Designing a minibinder against Dictyostelium nuclear transport factor 2

Target sequence: MQSVDPQVVGVGKQFVEHYYGIFDSNRAGLTQIYQQQTTLTWEGKFLSGADAIVKHIVELPFQQTNRKINSIDCQQTYQPGIMITVTGTLIIDGEAKNQLKFVQVFNLASNNGSFLLINDFFRLVLD

Starting binder, 64 residues: PDLMTMSAKEVKEYARELLKNDPRFRRYVKKNPKEFREFMKSLDKLSKKERFFELVDLLKKARQ

Computed backbone of the complex, before any changes:
Amino acid sequence: MQSVDPQVVGVGKQFVEHYYGIFDSNRAGLTQIYQQQTTLTWEGKFLSGADAIVKHIVELPFQQTNRKINSIDCQQTYQPGIMITVTGTLIIDGEAKNQLKFVQVFNLASNNGSFLLINDFFRLVLD
Amino acid sequence: PDLMTMSAKEVKEYARELLKNDPRFRRYVKKNPKEFREFMKSLDKLSKKERFFELVDLLKKARQ
Repeated sequence: MQSVDPQVVGVGKQFVEHYYGIFDSNRAGLTQIYQQQTTLTWEGKFLSGADAIVKHIVELPFQQTNRKINSIDCQQTYQPGIMITVTGTLIIDGEAKNQLKFVQVFNLASNNGSFLLINDFFRLVLD
Repeated sequence: PDLMTMSAKEVKEYARELLKNDPRFRRYVKKNPKEFREFMKSLDKLSKKERFFELVDLLKKARQ
């Protein structure tokens, strides 16, 4: 029976919990996660580097986010790393009318026994 | 385009591009011209967050 290595799944889920914990509590703290080499495509807008990425996220026009995670899928990637796909519902400023389905993809690269965020894709799902 | 951060001008331009390029959006606006007119009129008065949510509402309706 084929399955994903449990260690890959564990690392990926731990990353997601950490990322959204920071995003939803104080998103300026995402400077701890985004690197100089990281790229983010946020709703089709391409951003490169931690400074540009964090600035964009901090400047989003809302005060607080919360979310419900629906799914987390993880796979080891070629040239090793972990690709993570997350689906969920984002709640902006605690308002039920502000609920938005989203998908986010993280690509983590293996680096000296740890993982670095290299690519990030965020999309609202409006259908 | 980044729906969350667009100015009123950018939302107006985006809506015009959708009318040109998106058949679902065109059909919705054709069926609901007063709603679209009121949406376009509101944009300069709305905050960035309000514009985002009004745009999202319109897009969801057009895609139903």

All structures here were computed, and each change in binding reflects how a prediction model rated that variant's interface, not a measurement.

Trial 1. L to K at position 3 and F to G at position 53 made a poorer predicted binder than the starting design, the initial baseline. The variant could not be placed reliably. Binder L3, in the N-terminal loop, had only grazed the target, but F53, in helix 4, had rested against target I92, N98 and L100. Glycine removes that cover and tends to destabilize helices, a plausible cause.

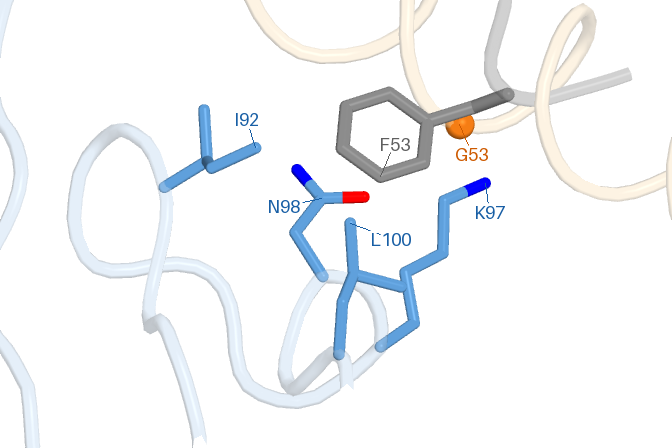
F to G at binder position 53 near target I92, N98 and L100, with the old side chain gray, the new one orange and target residues blue. Each close-up shows one of several predicted models, with close polar atoms joined by dashes; the discussion ignores those that don't recur across predictions.

Trial 2. L to I at position 58 and R to Y at position 63 left predicted binding about the same. Neither residue at 58 held a lasting contact. Binder Y63 lay against target D127 in place of the arginine's salt bridge, suggesting that this charge pair was dispensable. The baseline stayed.

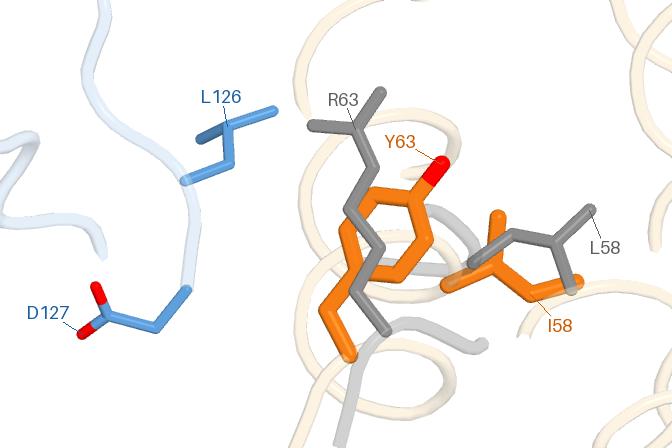
R to Y at position 63 and L to I at 58, with target L126 and D127.

Trial 3. With K to L at position 48 and K to A at position 49, the design was predicted to bind far more weakly, and its placement was uncertain. Both helix 4 lysines had touched target P61, and K49 had formed a salt bridge with target D93. Alanine cannot supply that charge, which may explain part of the loss.

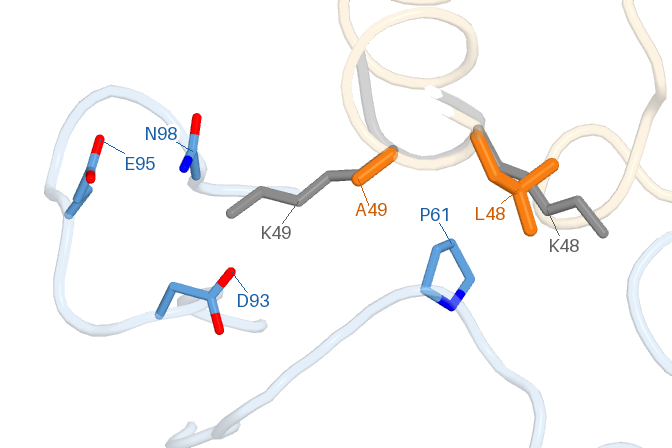
K to L at position 48 and K to A at 49, with target P61, D93 and E95.

Trial 4. T to F at position 5 and K to W at position 48 were together expected to hurt. Binder T5 had skimmed target H56 and L60, while K48 had leaned on target P61. No dependable complex emerged, so crowding by the aromatic rings is only a guess.

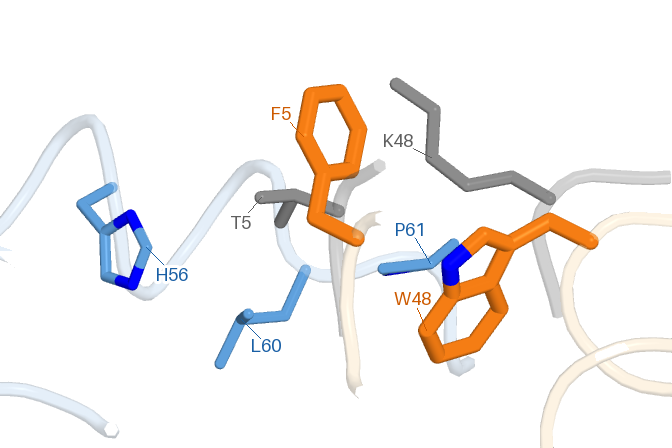
T to F at position 5 and K to W at 48, with target H56, L60 and P61.

Trial 5. E to K at position 50 and K to R at position 60 made no appreciable difference to predicted binding. Binder position 50 stayed out of the interface. R60 exchanged the lysine's contact with target L126 for a hydrogen bond to the backbone of target Q99, and binder R63 gained one to the L126 backbone. Neither edit was kept.

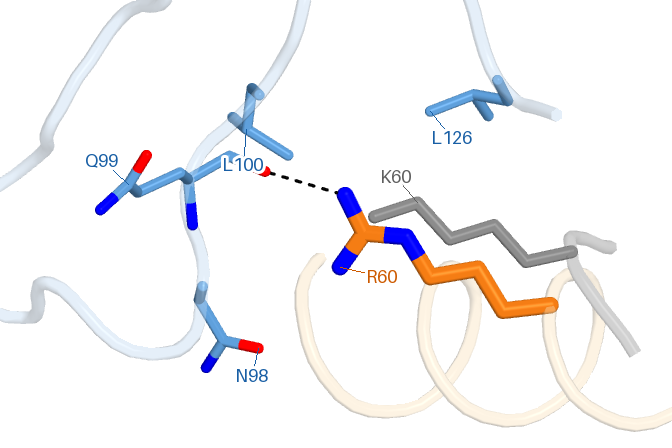
K to R at position 60, with target Q99, L100 and L126.

Trial 6. F to M at position 52 and F to L at position 53 produced a much better predicted binder, which became the baseline. Binder M52 kept target L100 but let go of L124, and L53 kept only N98 of its former neighbors. Elsewhere, binder V56 reached target L100, and binder L3 and R63 settled against target L126, although M4 lost target L60. Slimmer hydrophobic side chains may have let helix 4 seat better, but neither edit was tested alone.

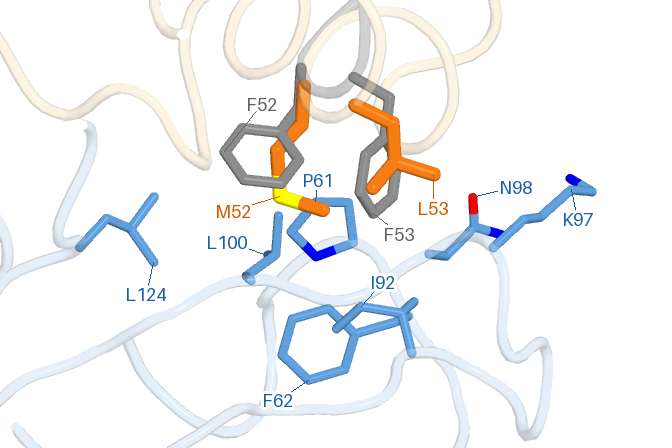
F to M at position 52 and F to L at 53, with target I92, N98, L100 and L124.

Trial 7. D to W at position 2 and K to E at position 60 were expected to hurt badly, and left no trustworthy binding geometry. In the baseline, binder D2 lay against target E43, while K60 touched target L126 and hydrogen-bonded to the Q99 backbone. Glutamate cannot donate that bond, and tryptophan may have been too bulky.

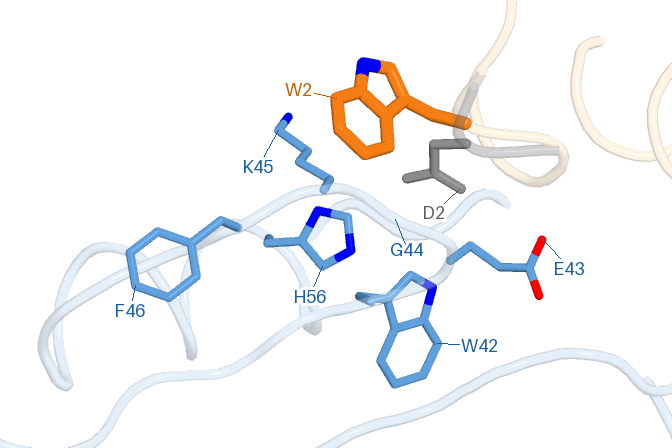
D to W at position 2, with target W42, E43, K45 and H56.

Trial 8. The variant with D to N at position 2 and K to R at position 49 was predicted to bind much more weakly. Yet binder N2 added hydrogen bonds to target H56 and the backbone of W42 and E43. R49 lost the lysine's close packing with target D93 but formed salt bridges with both D93 and E95. These mostly richer contacts did not explain the result.

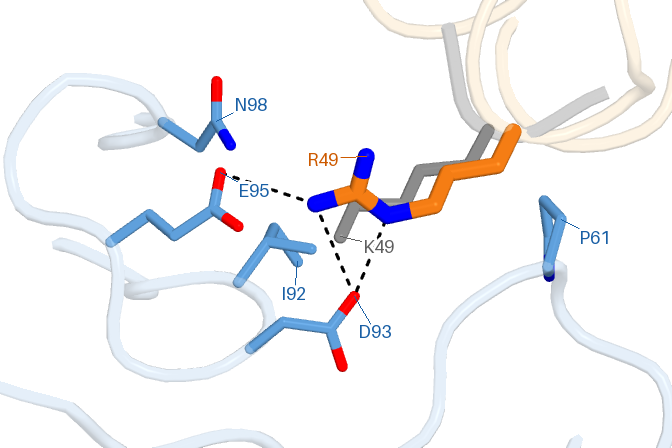
K to R at position 49, with target P61, D93 and E95.

Trial 9. D to H at position 2 and R to K at position 63 gave a poorer predicted binder. Binder H2 left target E43 for K45, hydrogen-bonding to its backbone, while K63 touched target L126 and D127. Binder L3 lost target L126, and K60 lost its bond to target Q99. A shifted N-terminal loop may have contributed.

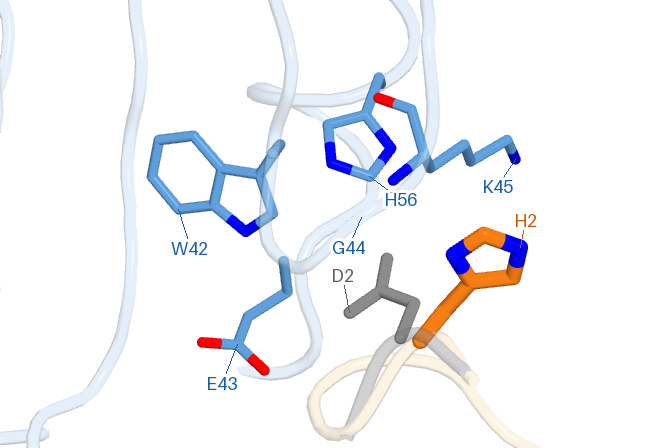
D to H at position 2, with target E43 and K45.

Trial 10. After L to I at position 3 and K to A at position 48, the design was predicted to bind more tightly, and both edits entered the baseline. Binder I3 kept target L124 but released L126, and A48 only brushed target P61. Meanwhile binder D2 regained the hydrogen bond to target H56 seen in the starting design, and M52 gained target F62. The benefit may have come from this resettling, with the share of each edit unknown. A lysine at 48 was evidently not required.

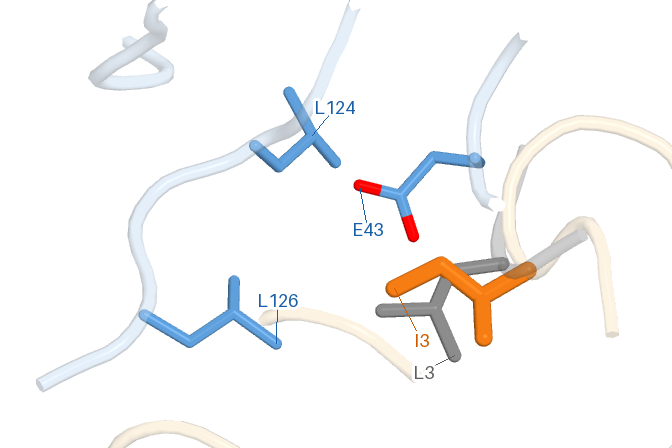
L to I at position 3, with target E43, L124 and L126.

Trial 11. D to L at position 2 and K to H at position 60 yielded a far poorer predicted binder. Binder L2 lay along target W42, E43 and K45 but could not hydrogen-bond to H56; H60 still touched target L126. The binder's loop gained backbone hydrogen bonds to target E43, but K49 lost its salt bridge to target E95, and M52 left target P61 and F62. The loop's gains apparently did not make up for these losses.

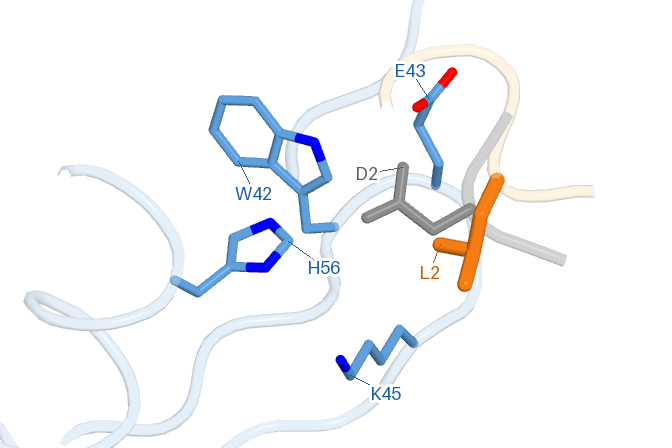
L replacing D at position 2, with target W42, E43, K45 and H56.

Trial 12. M to E at position 52 and L to F at position 59 were expected to hurt severely, and the binder found no reliable position. Binder M52 had nestled against target P61 and F62, and L59 against target L126. Burying a carboxylate in a nonpolar patch is costly and was a likely cause, though the larger ring at 59 could also have interfered.

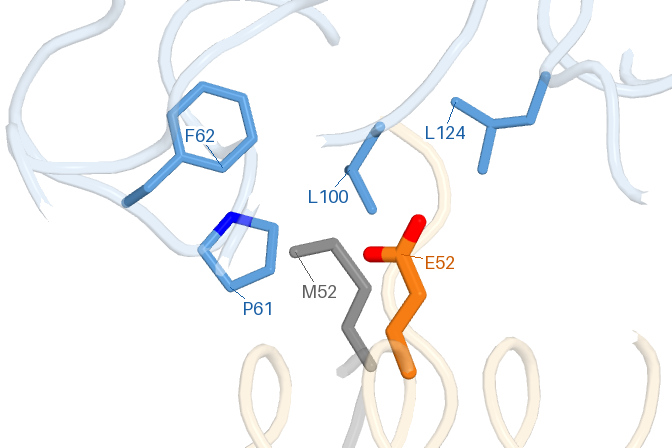
M to E at position 52, laid onto the earlier design's pose, with target P61, F62, L100 and L124.

Trial 13. With P to A at position 1 and T to S at position 5, predicted binding was essentially unchanged. Old and new residues alike made only glancing contact, position 1 with target E43 and position 5 with target H56 and L60. Both seemed peripheral, and the baseline was retained.

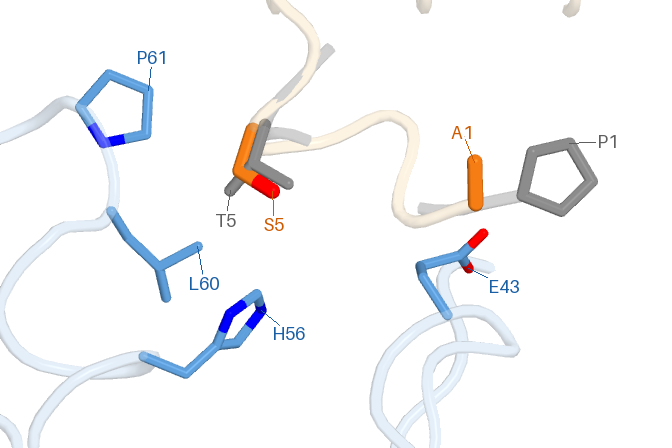
P to A at position 1 and T to S at 5, with target E43, H56 and L60.

Trial 14. I to F at position 3 and R to E at position 63 led to much weaker predicted binding. Binder F3 lay against target E43 and L126 instead of L124, and D2 lost both target E43 and its hydrogen bond to H56. E63 retained only a faint contact with target L126. The ring may have displaced the loop, and target D127 may have repelled the glutamate.

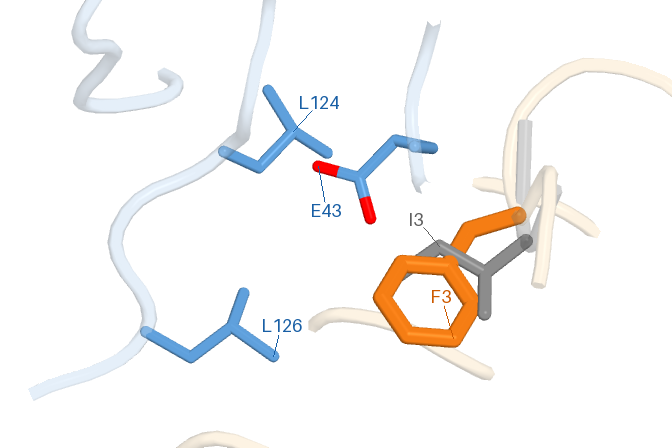
I to F at position 3, with target E43, L124 and L126.

Trial 15. D to Y at position 2 and T to D at position 5 made a considerably poorer predicted binder. Binder Y2 moved to target G44 and K45, giving up E43 and H56, and D5 had no persistent contact. As in trial 11, binder M52 lost target P61 and F62, suggesting that changes in the loop could unsettle helix 4.

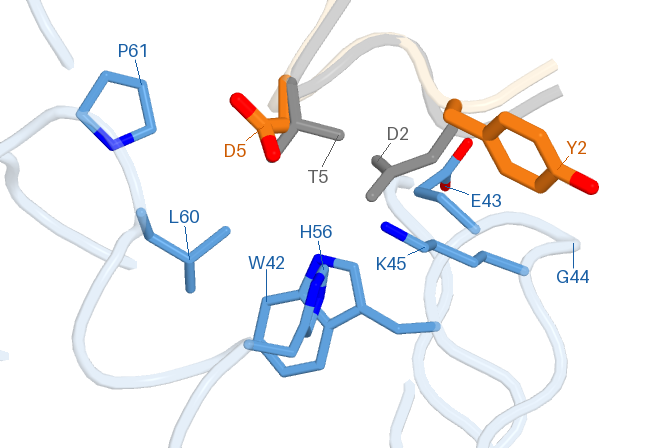
D to Y at position 2 and T to D at 5, with target E43, G44, K45 and H56.

Trial 16. K to R at position 49 and R to L at position 63 were expected to hurt. Binder R49 preserved the salt bridges to target D93 and E95 but, as in trial 8, no longer packed against D93. L63 only grazed target D127, and both it and binder K60 were out of contact with target L126. Either loss of packing could have mattered.

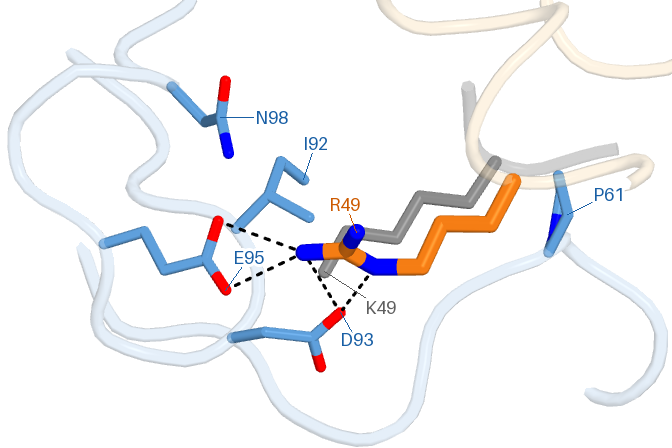
K to R at position 49, with target P61, D93 and E95.

Trial 17. A design with D to F at position 2 and K to I at position 49 was predicted to bind far more weakly, with no convincing docked arrangement. These nonpolar side chains could replace neither binder D2's hydrogen bond to target H56 nor K49's salt bridges to target D93 and E95, which probably cost the binder its polar anchors.

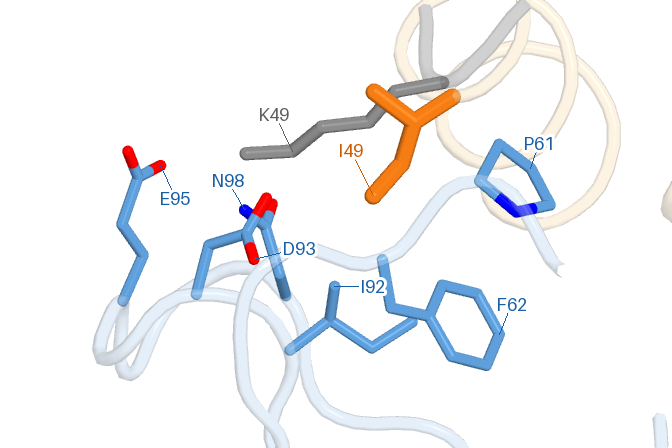
K to I at position 49, with target P61, D93 and E95.

Trial 18. A to S at position 48 and L to H at position 59 resulted in a much poorer predicted binder. Binder S48 brushed target P61 as alanine had, and H59 still met target L126. However, binder M52 slid from target P61 and F62 to L100, and K60 lost target L126. Polar histidine may have suited that leucine poorly and shifted the helix.

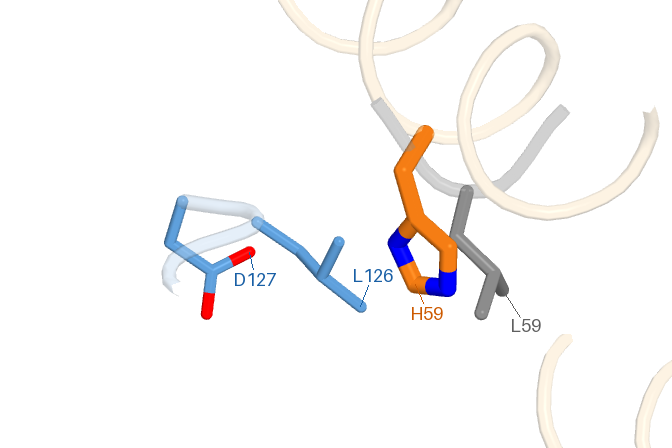
L to H at position 59, with target L126 and D127.

The best design came from trial 10 and was predicted to bind far more tightly than the start, with a confidently modelled interface. It carried L to I at position 3, K to A at 48, F to M at 52 and F to L at 53.

Final sequence: PDIMTMSAKEVKEYARELLKNDPRFRRYVKKNPKEFREFMKSLDKLSAKERMLELVDLLKKARQ

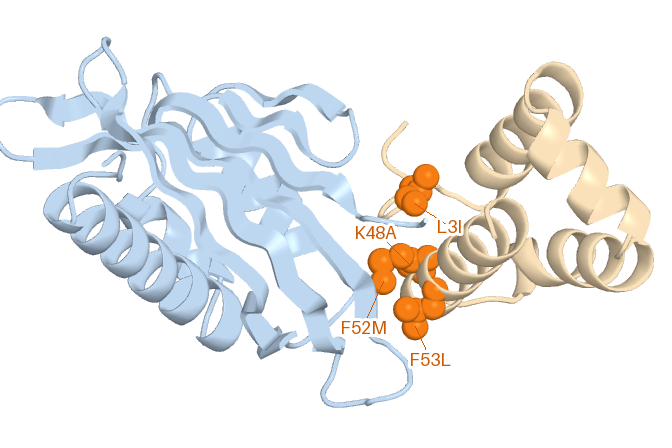
The whole final complex, with the target pale blue, the binder pale orange and side chains that differ from the start as orange spheres.

Against this target, the predictions favor a binder gripping with both its N-terminal loop and helix 4, though paired edits leave each position's preference an inference. In the loop, they favor aspartate at 2, hydrogen-bonding to target H56, isoleucine at 3 against target L124, and the never-varied methionine at 4 against target W42, E43 and L124. On the helix, they favor a small residue at 48 and lysine at 49, facing the target's acidic D93 and E95. Medium-sized hydrophobic side chains suit 52, against target P61 and F62, and 53, against target N98. Leucine at 59 and the long side chains of K60 and R63 cover target L126.

Changes to avoid, on these predictions, are replacing binder D2 or K49, even conservatively, putting acids at 52, 60 or 63, glycine at 53, or large rings at 3, 5, 48 or 59. Binder positions 1, 50 and 58 appeared tolerant, and extra hydrogen bonds alone did not ensure tighter predicted binding.